Substitutions in a minibinder against an FCD domain-containing protein

The binder covers a largely helical surface of an FCD domain-containing protein from Micrococcaceae, where hydrophobic side chains lie among polar and charged ones. It has 93 residues and meets this surface with two helices. All structures and binding outcomes here are computational predictions, not measurements.

Target: MRRRLAIETYAAVQIDTQEETLTGLQSIVDQMRRAADVGVLQDVNELDLKFHELLVRSADSTHALQIWNNVQPRIRMQIYKLSARHSAIQDIPQEHQELVDAFRSNDKELIKERVKDHIIGSAQRLLSKENDSA

Starting binder: MSSSSSSSSLSEAEKSAIAEIIEKELLELLAELEALVAAIVKRANDKKDKGKGKDDDDDDDEIEKLVAKAYSVLRQIWSKLFVVFLLLSSSSQ

Structure prediction before any mutation:
Amino acid sequence: MRRRLAIETYAAVQIDTQEETLTGLQSIVDQMRRAADVGVLQDVNELDLKFHELLVRSADSTHALQIWNNVQPRIRMQIYKLSARHSAIQDIPQEHQELVDAFRSNDKELIKERVKDHIIGSAQRLLSKENDSA
Amino acid sequence: MSSSSSSSSLSEAEKSAIAEIIEKELLELLAELEALVAAIVKRANDKKDKGKGKDDDDDDDEIEKLVAKAYSVLRQIWSKLFVVFLLLSSSSQ
């Protein structure tokens, strides 16, 4: 929908203007890969939340950070519980790496596509279990 | 979201008011997500107890449907978070 497109475009502009943010996002992805390699699902989930927190902090808004801090602990708990029902956690670091690469490219259409894929792709994998077998 | 200025651009006060509305919507979606996840966990634990020697396909189908709904709610949460972050961003200058 247009709201989704506006969000993705705006996030791309935010990231492109903050090299420190891009470096931080890459560091989080690197940590996710190490956690996934050793199979520590809880660490991958925590790093996923920190990835989104860094995006929130790039907004440079006390109000945005307050909203994030108000909701994030509850989101974290639910993601942890949901991920315990699925073992395909090893793809999460690669999905985040593709998002960071899109942000670095400053290619707005690629960024929109990767953000969409990041949000939707994880849900679709869990729903179908083995692609769209239903 | 009645704007006092009626302008095409939003003041900082209007942005904050809209963000508070979005935060209320986020909290409602979180409560829904928490209820769905609780139902998933309960059914998964019940299946685990029953499945000490057998599987039950009806339980698998219901869990799958609940998981699909939970991820739909989670996607809405992420969407509203992104909207409020863009709305409140000061680096959008």

Each step modifies the template, the best design so far, which changes only when a variant outperforms it.

The first step evaluates V37L, L86V and L88V, and this binder is predicted to bind more weakly than the template. On the first helix, leucine 37 keeps target K81 and L82 but loses Q78. On the second, the shorter valines at 86 and 88 lose target Y10 and H63, respectively, so thinner packing is a plausible cause.

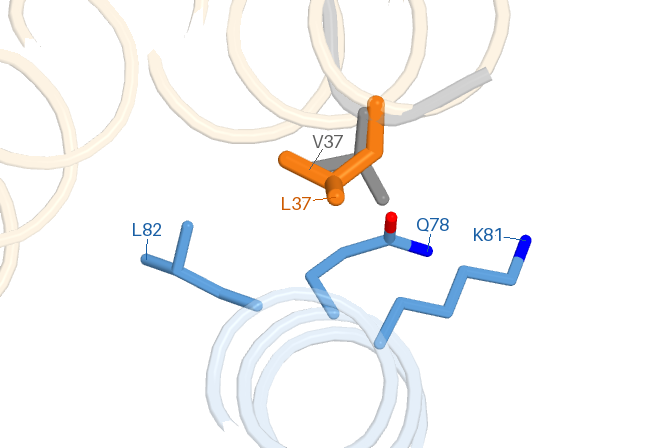
V37L beside target Q78, K81 and L82, with the old side chain gray, the new one orange and target residues blue. Dashes in these pictures mark polar contacts in a single prediction; the text counts only contacts that most of the models share.

The A19I, V37R, V83I, L86Y variant will presumably bind far more weakly than the template. No reliable pose emerges, so the cause is unresolved. Arginine 37 may be repelled by target K81, and tyrosine 86 may crowd target Y10 and A11. Binder positions 19 and 83 previously made only marginal contact.

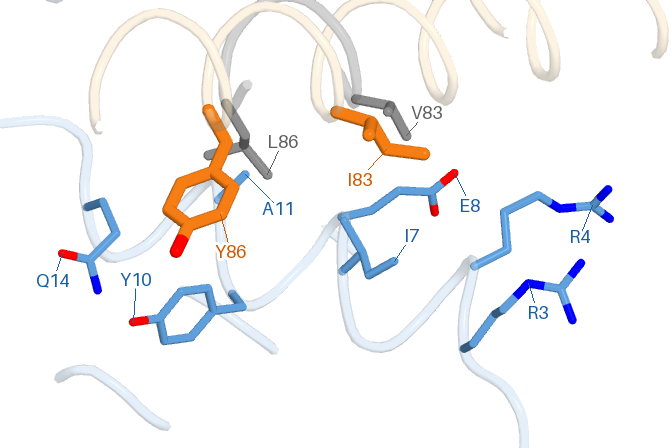
L86Y and V83I with target I7, E8, Y10 and A11.

It would seem that E23V, W78A and L81T leave predicted affinity much lower, and the binder cannot be placed with confidence. In the template, W78 rests against target H52, W68 and I75, L81 against target W68 and V71, and E23 hydrogen-bonds to target N70. Alanine and threonine probably strip much of the hydrophobic center, while valine cannot make that hydrogen bond.

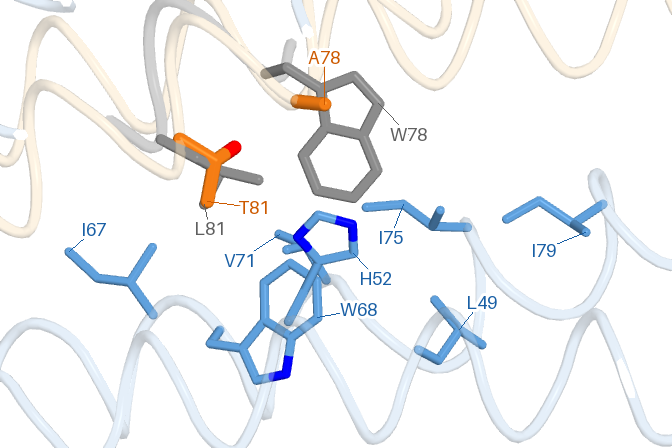
W78A and L81T with target H52, W68, V71 and I75.

Benchmarked against the template, the A31S, L33K, L88F, S89T variant ranks far lower for predicted binding. Its pose is uncertain. Lysine puts a charge where binder L33 lay against target Q78, near the basic R74 and K81, which could be unfavorable. The changes at 88 and 89 alter contacts around target A59 to A64, and position 31 only grazed the target. None can be singled out.

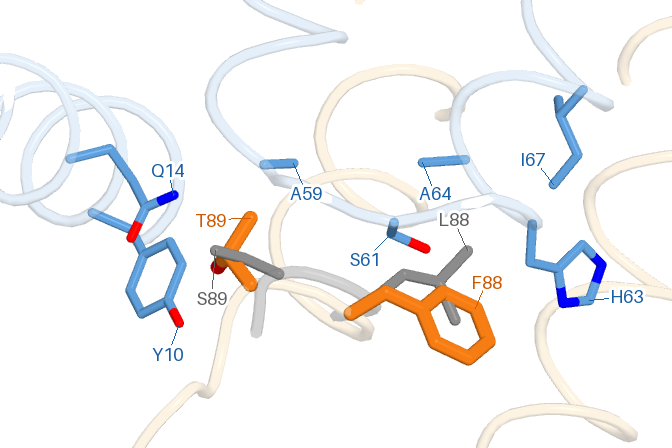
L88F and S89T, with the variant laid onto the earlier pose, near target Q14, A59, H63 and A64.

The binder with E23G, L33Y, A44R and S92E is a weaker predicted hit than the template, and its pose shifts. Glycine 23 gives up packing on target I67 and the hydrogen bond to N70, and may also loosen the helix. Tyrosine 33 still contacts target Q78, glutamate 92 leaves target Y10, and arginine 44 makes only glancing contacts.

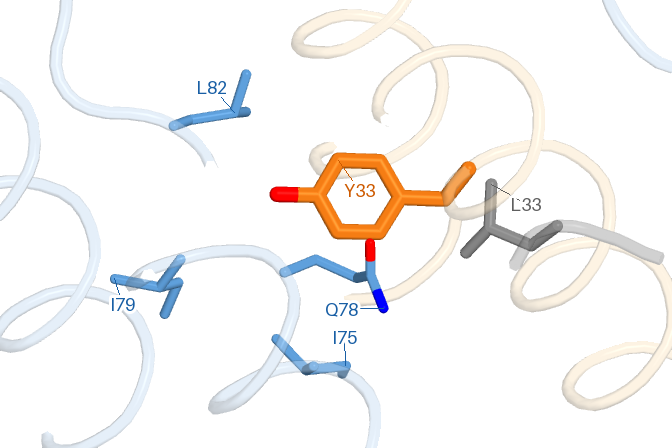
L33Y with target I75, Q78, I79 and L82.

With the template as the baseline, V37T, L88F and S89K raise predicted affinity, and this variant becomes the template. Threonine 37 is about the size of valine and keeps target K81 and L82, while its hydroxyl hydrogen-bonds to Q78. Phenylalanine 88 adds target S61 to H63 and A64, so it is evidently not harmful in every setting. Lysine 89 trades a hydrogen bond to target Q14 for one to the S58 backbone. The pose also shifts, giving binder R75 a salt bridge with target E95.

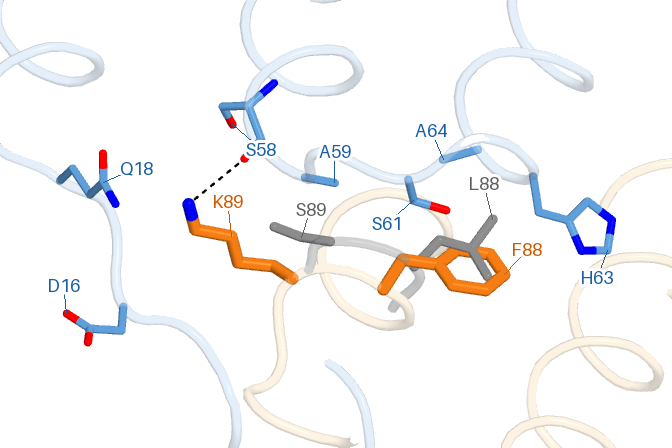
L88F and S89K, with the old binder laid onto the new pose, near target S58, S61, H63 and A64.

The next step evaluates E64Q, S72L and F82I, and the binder is predicted to bind about as strongly as the template, which stays. Leucine 72 gains target A123, L126 and L127, isoleucine 82 exchanges target F103 and V115 for H52 and L99, and glutamine 64 stays peripheral. The added packing brings no evident net benefit.

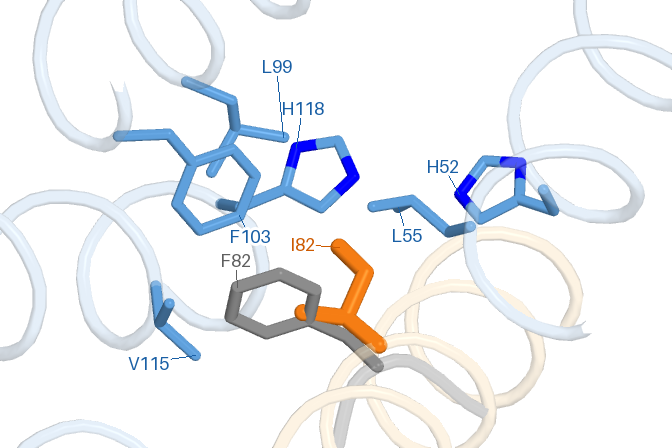
F82I with target H52, L99, F103 and V115.

The S9G, V41E, V83E variant will presumably show binding on par with the template and is not carried forward. Binder positions 9 and 41 have no stable contact before or after. Glutamate 83 settles against target I7, which valine only brushed, while binder F85 loses target S58.

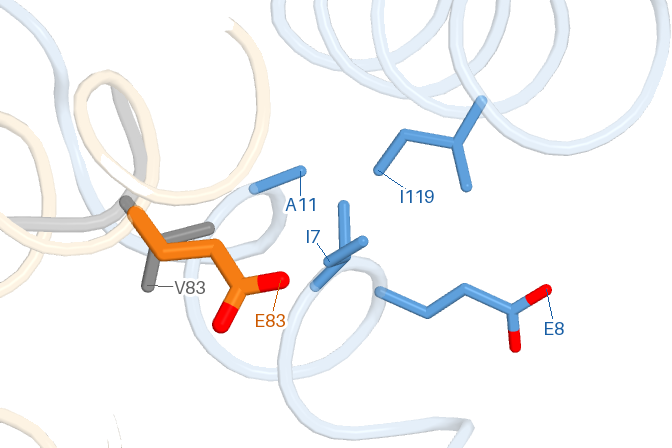
V83E with target I7, E8 and A11.

It would seem that L27M, E34R, Y71I and V84A leave predicted affinity much lower. Arginine 34 removes the salt bridge to target R74 and puts like charges close together. Alanine 84 loses target A64 and I67, isoleucine 71 moves from target L82 to A123, and methionine 27 picks up target N70. The pose shifts, and binder W78 loses target D48 and I79. The charge reversal is a likely but unisolated contributor.

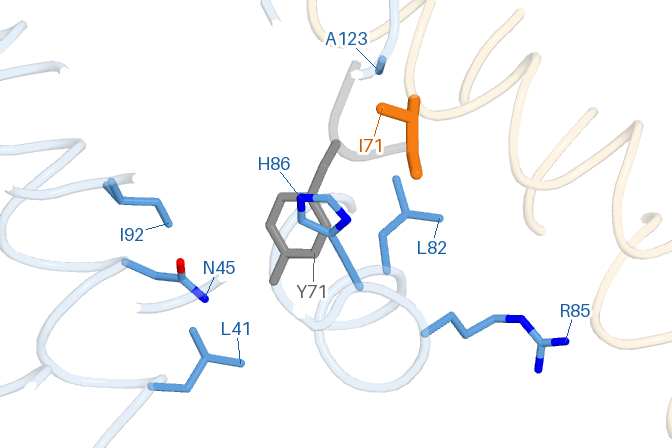
Y71I with target L82, R85, H86 and A123.

Against the template, the S8Q, L30F, L33V, E34R variant ranks far lower for predicted binding, with no dependable pose. The reversal opposite target R74 recurs. Phenylalanine 30 may also be too bulky for the space leucine fills among target V71, R74 and I75, and valine 33 offers less reach toward target Q78. Binder position 8 is a marginal loop site.

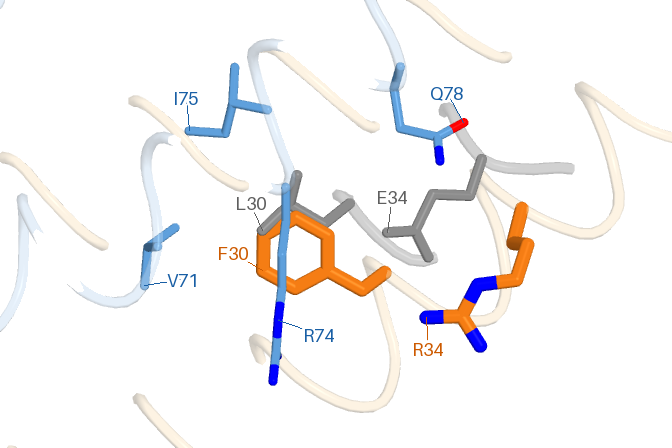
L30F and E34R with target V71, R74, I75 and Q78.

The binder with S8Y, L30Y and V67E is a much weaker predicted hit, and its placement is unresolved. An aromatic ring again replaces binder L30, this time with E34 intact, which strengthens the suspicion of crowding. Glutamate 67 also replaces a valine resting on target R85, and position 8 changes too, so the evidence is indirect.

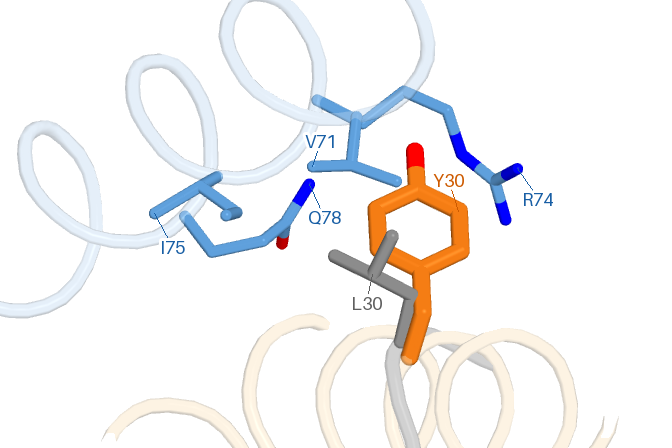
L30Y, with the variant laid onto the earlier pose, near target V71, R74 and I75.

E32Q, Y71W and K89S keep predicted affinity near baseline, and the template stays. Tryptophan 71 retains target L82 and adds N45, I89, I92 and L126, while serine 89 gives up the hydrogen bond to the target S58 backbone. Binder position 32 remains out of contact. The gain and loss may cancel, or neither may matter much.

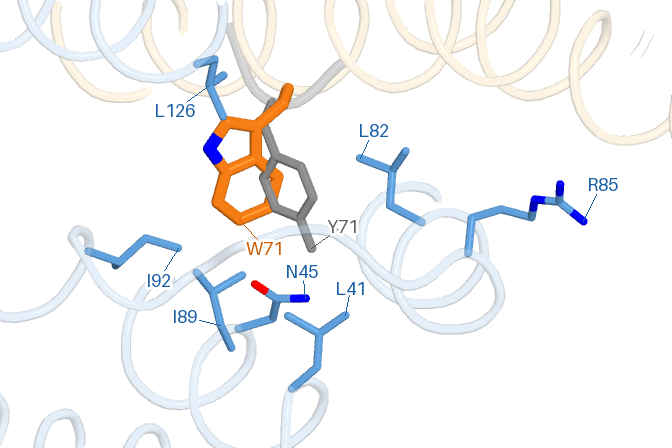
Y71W with target N45, L82, I89, I92 and L126.

Evaluated next, the binder with E23Y, L33M, Y71L and F82I is predicted to bind more strongly and becomes the template. Tyrosine 23 keeps contact with target I67 and the hydrogen bond to N70, and its ring adds V71. Flexible methionine 33 reaches target L82 as well as Q78. Isoleucine 82 sits among target L55, L99 and V115, whereas leucine 71 only skims target L82. Binder E20 also gains a hydrogen bond to target H63. F82I appeared earlier in a neutral variant, so the first helix may supply the gain, though this is not isolated.

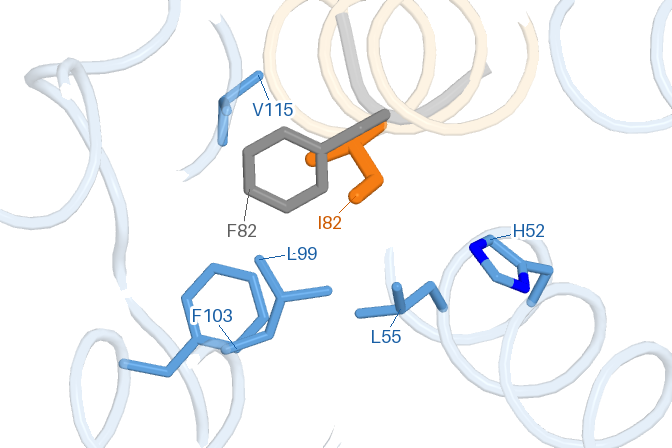
F82I with target L55, L99, F103 and V115.

The E20L, L74K, L81Y variant will presumably bind far more weakly than the template. Leucine 20 loses the hydrogen bond to target H63, and binder Y23 loses its bond to target N70. Lysine 74 forms a salt bridge with target D48, and tyrosine 81 adds target V56, V71 and I75 to W68. These new contacts may not repay the cost of bringing polar groups into a hydrophobic region.

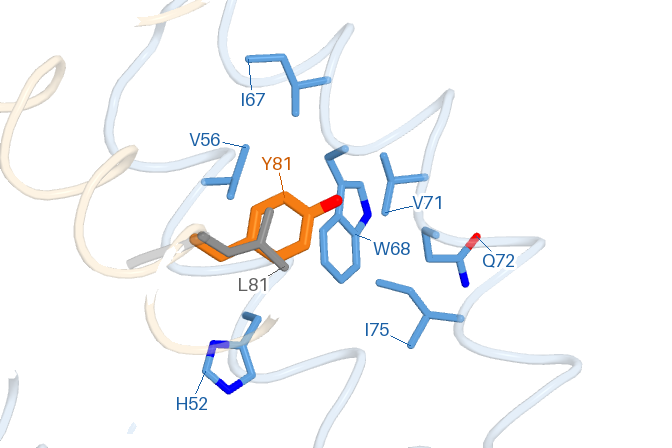
L81Y with target V56, W68, V71 and I75.

It would seem that I63Y, K65R and I77K leave predicted affinity much lower. Binder positions 63 and 65 have little or no target contact before or after. Lysine 77 loses the packing that isoleucine made on target I75, and the pose shifts. Replacing this hydrophobic contact with a charge is the most plausible cause.

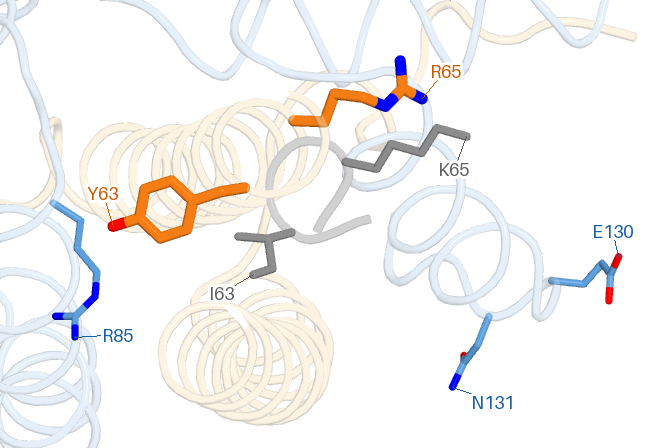
I63Y and K65R with target R85, E130 and N131.

Benchmarked against the template, the S3F, V41E, V83E variant ranks higher for predicted binding and replaces it. Glutamate 41 now lies against target K81, a complementary charge. Glutamate 83 moves from target E8 to L5 and A6, hydrogen-bonding to the A6 backbone. Phenylalanine 3 only brushes target T9. Both glutamates were in a neutral variant of the previous template, so the gain may depend on the intervening substitutions or on S3F.

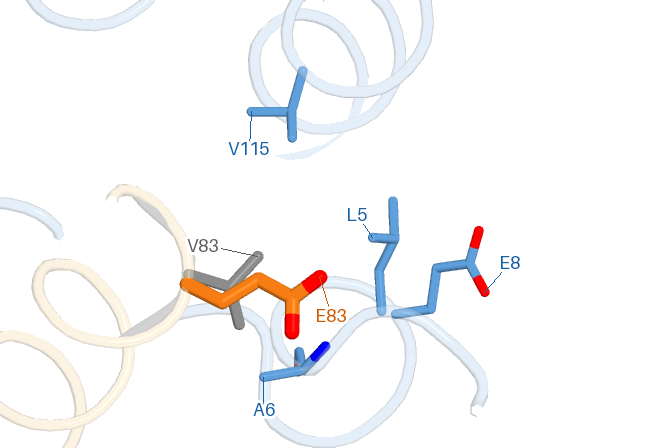
V83E with target L5, A6 and E8.

The binder with R75Y, F85W and F88D is a much weaker predicted hit, and its pose shifts. Tyrosine 75 loses the salt bridge to target E95. The larger tryptophan 85 keeps target A59 but loses L55 and F103. Aspartate 88 hydrogen-bonds to target S61, T62 and H63 but leaves A64, while binder E20 and Y23 lose their hydrogen bonds. The new polar contacts apparently do not compensate.

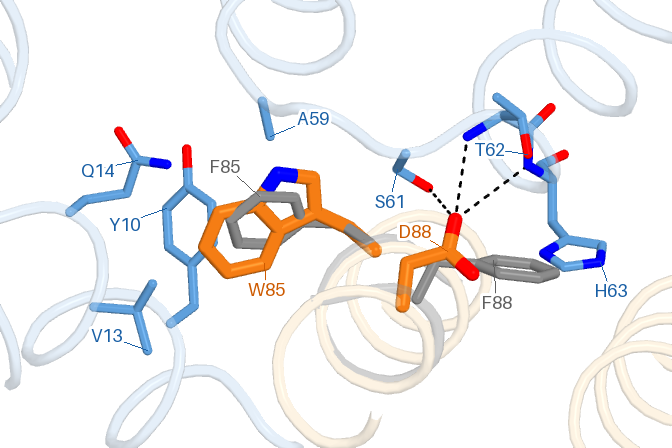
F85W and F88D, with the old binder laid onto the new pose, near target A59, S61, T62 and H63.

Relative to the template, L10F, E20I and I82A lower predicted affinity. Phenylalanine 10 loses target Y10, and isoleucine 20, like leucine before it, loses target H63. Alanine 82 contacts only target V115, where isoleucine reached L55, L99 and H118, and probably leaves that pocket underfilled.

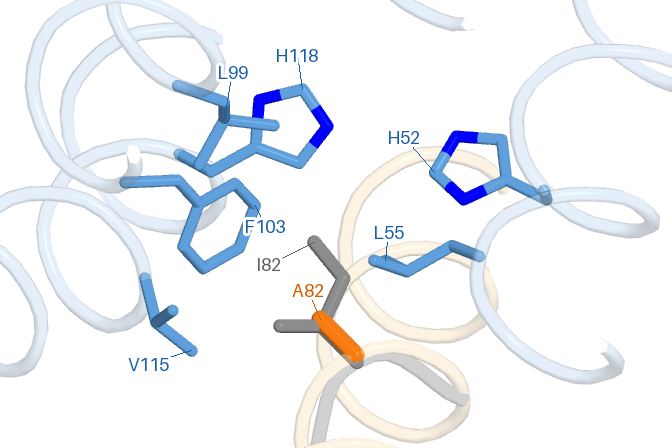
I82A with target L55, L99, V115 and H118.

Evaluated with S5E, S16D and Q76K, the binder is predicted to bind about as strongly as the template, which stays. Aspartate 16 preserves serine's hydrogen bond to target H63. Binder position 5 remains out of contact and position 76 still only grazes target I119, consistent with little change.

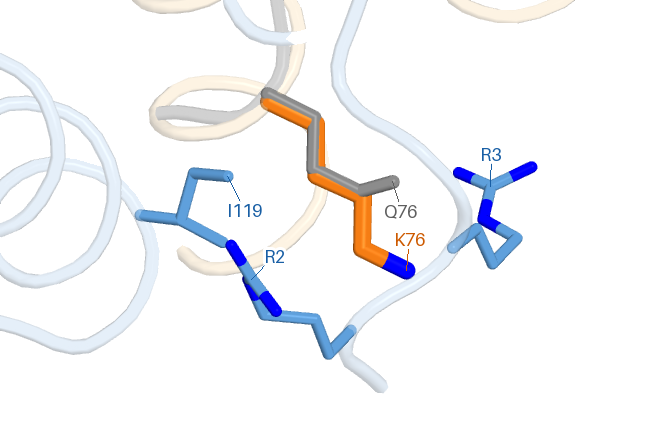
Q76K with target R2, R3 and I119.

The best design overall carries V37T, L88F and S89K, then E23Y, L33M, Y71L and F82I, then S3F, V41E and V83E. Its interface is modelled with confidence, and it is predicted to bind far better than the starting binder.

Final binder: MSFSSSSSSLSEAEKSAIAEIIYKELLELLAEMEALTAAIEKRANDKKDKGKGKDDDDDDDEIEKLVAKALSVLRQIWSKLIEVFLLFKSSSQ

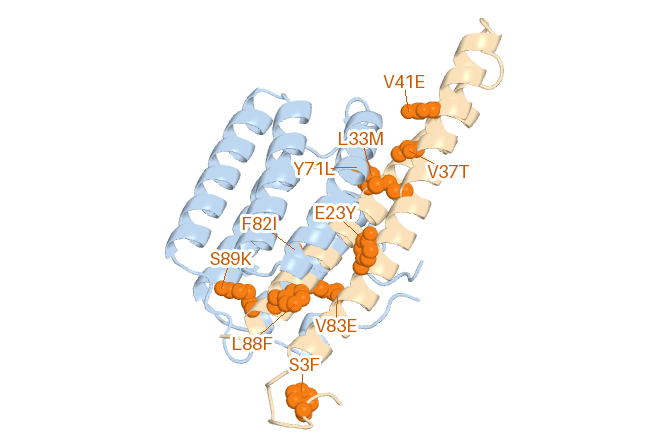
The final complex, with the target pale blue, the binder pale orange and side chains that differ from the start as orange spheres.

Because substitutions came in groups, preferences at single positions are inferences. The predictions favor a hydrophobic center on the binder's second helix: I77 against target I75, W78 among target H52, W68 and I75, L81 on target W68, isoleucine or phenylalanine at 82 in the pocket near target L99, F85 on target L55 and F103, and F88 beside target H63 and A64. On the first helix they favor leucine at 30, tyrosine at 23 by target I67 and N70, and methionine at 33 and threonine at 37 by target Q78.

Around this center they favor complementary polar groups: binder E34 for target R74, binder R75 for target E95, binder E20 for target H63 and, less certainly, glutamates at 41 and 83. They disfavor aromatic rings at 30, positive charges at 33, 34 and 37, small or polar replacements in the hydrophobic center, and extra contacts gained at the expense of established salt bridges and hydrogen bonds.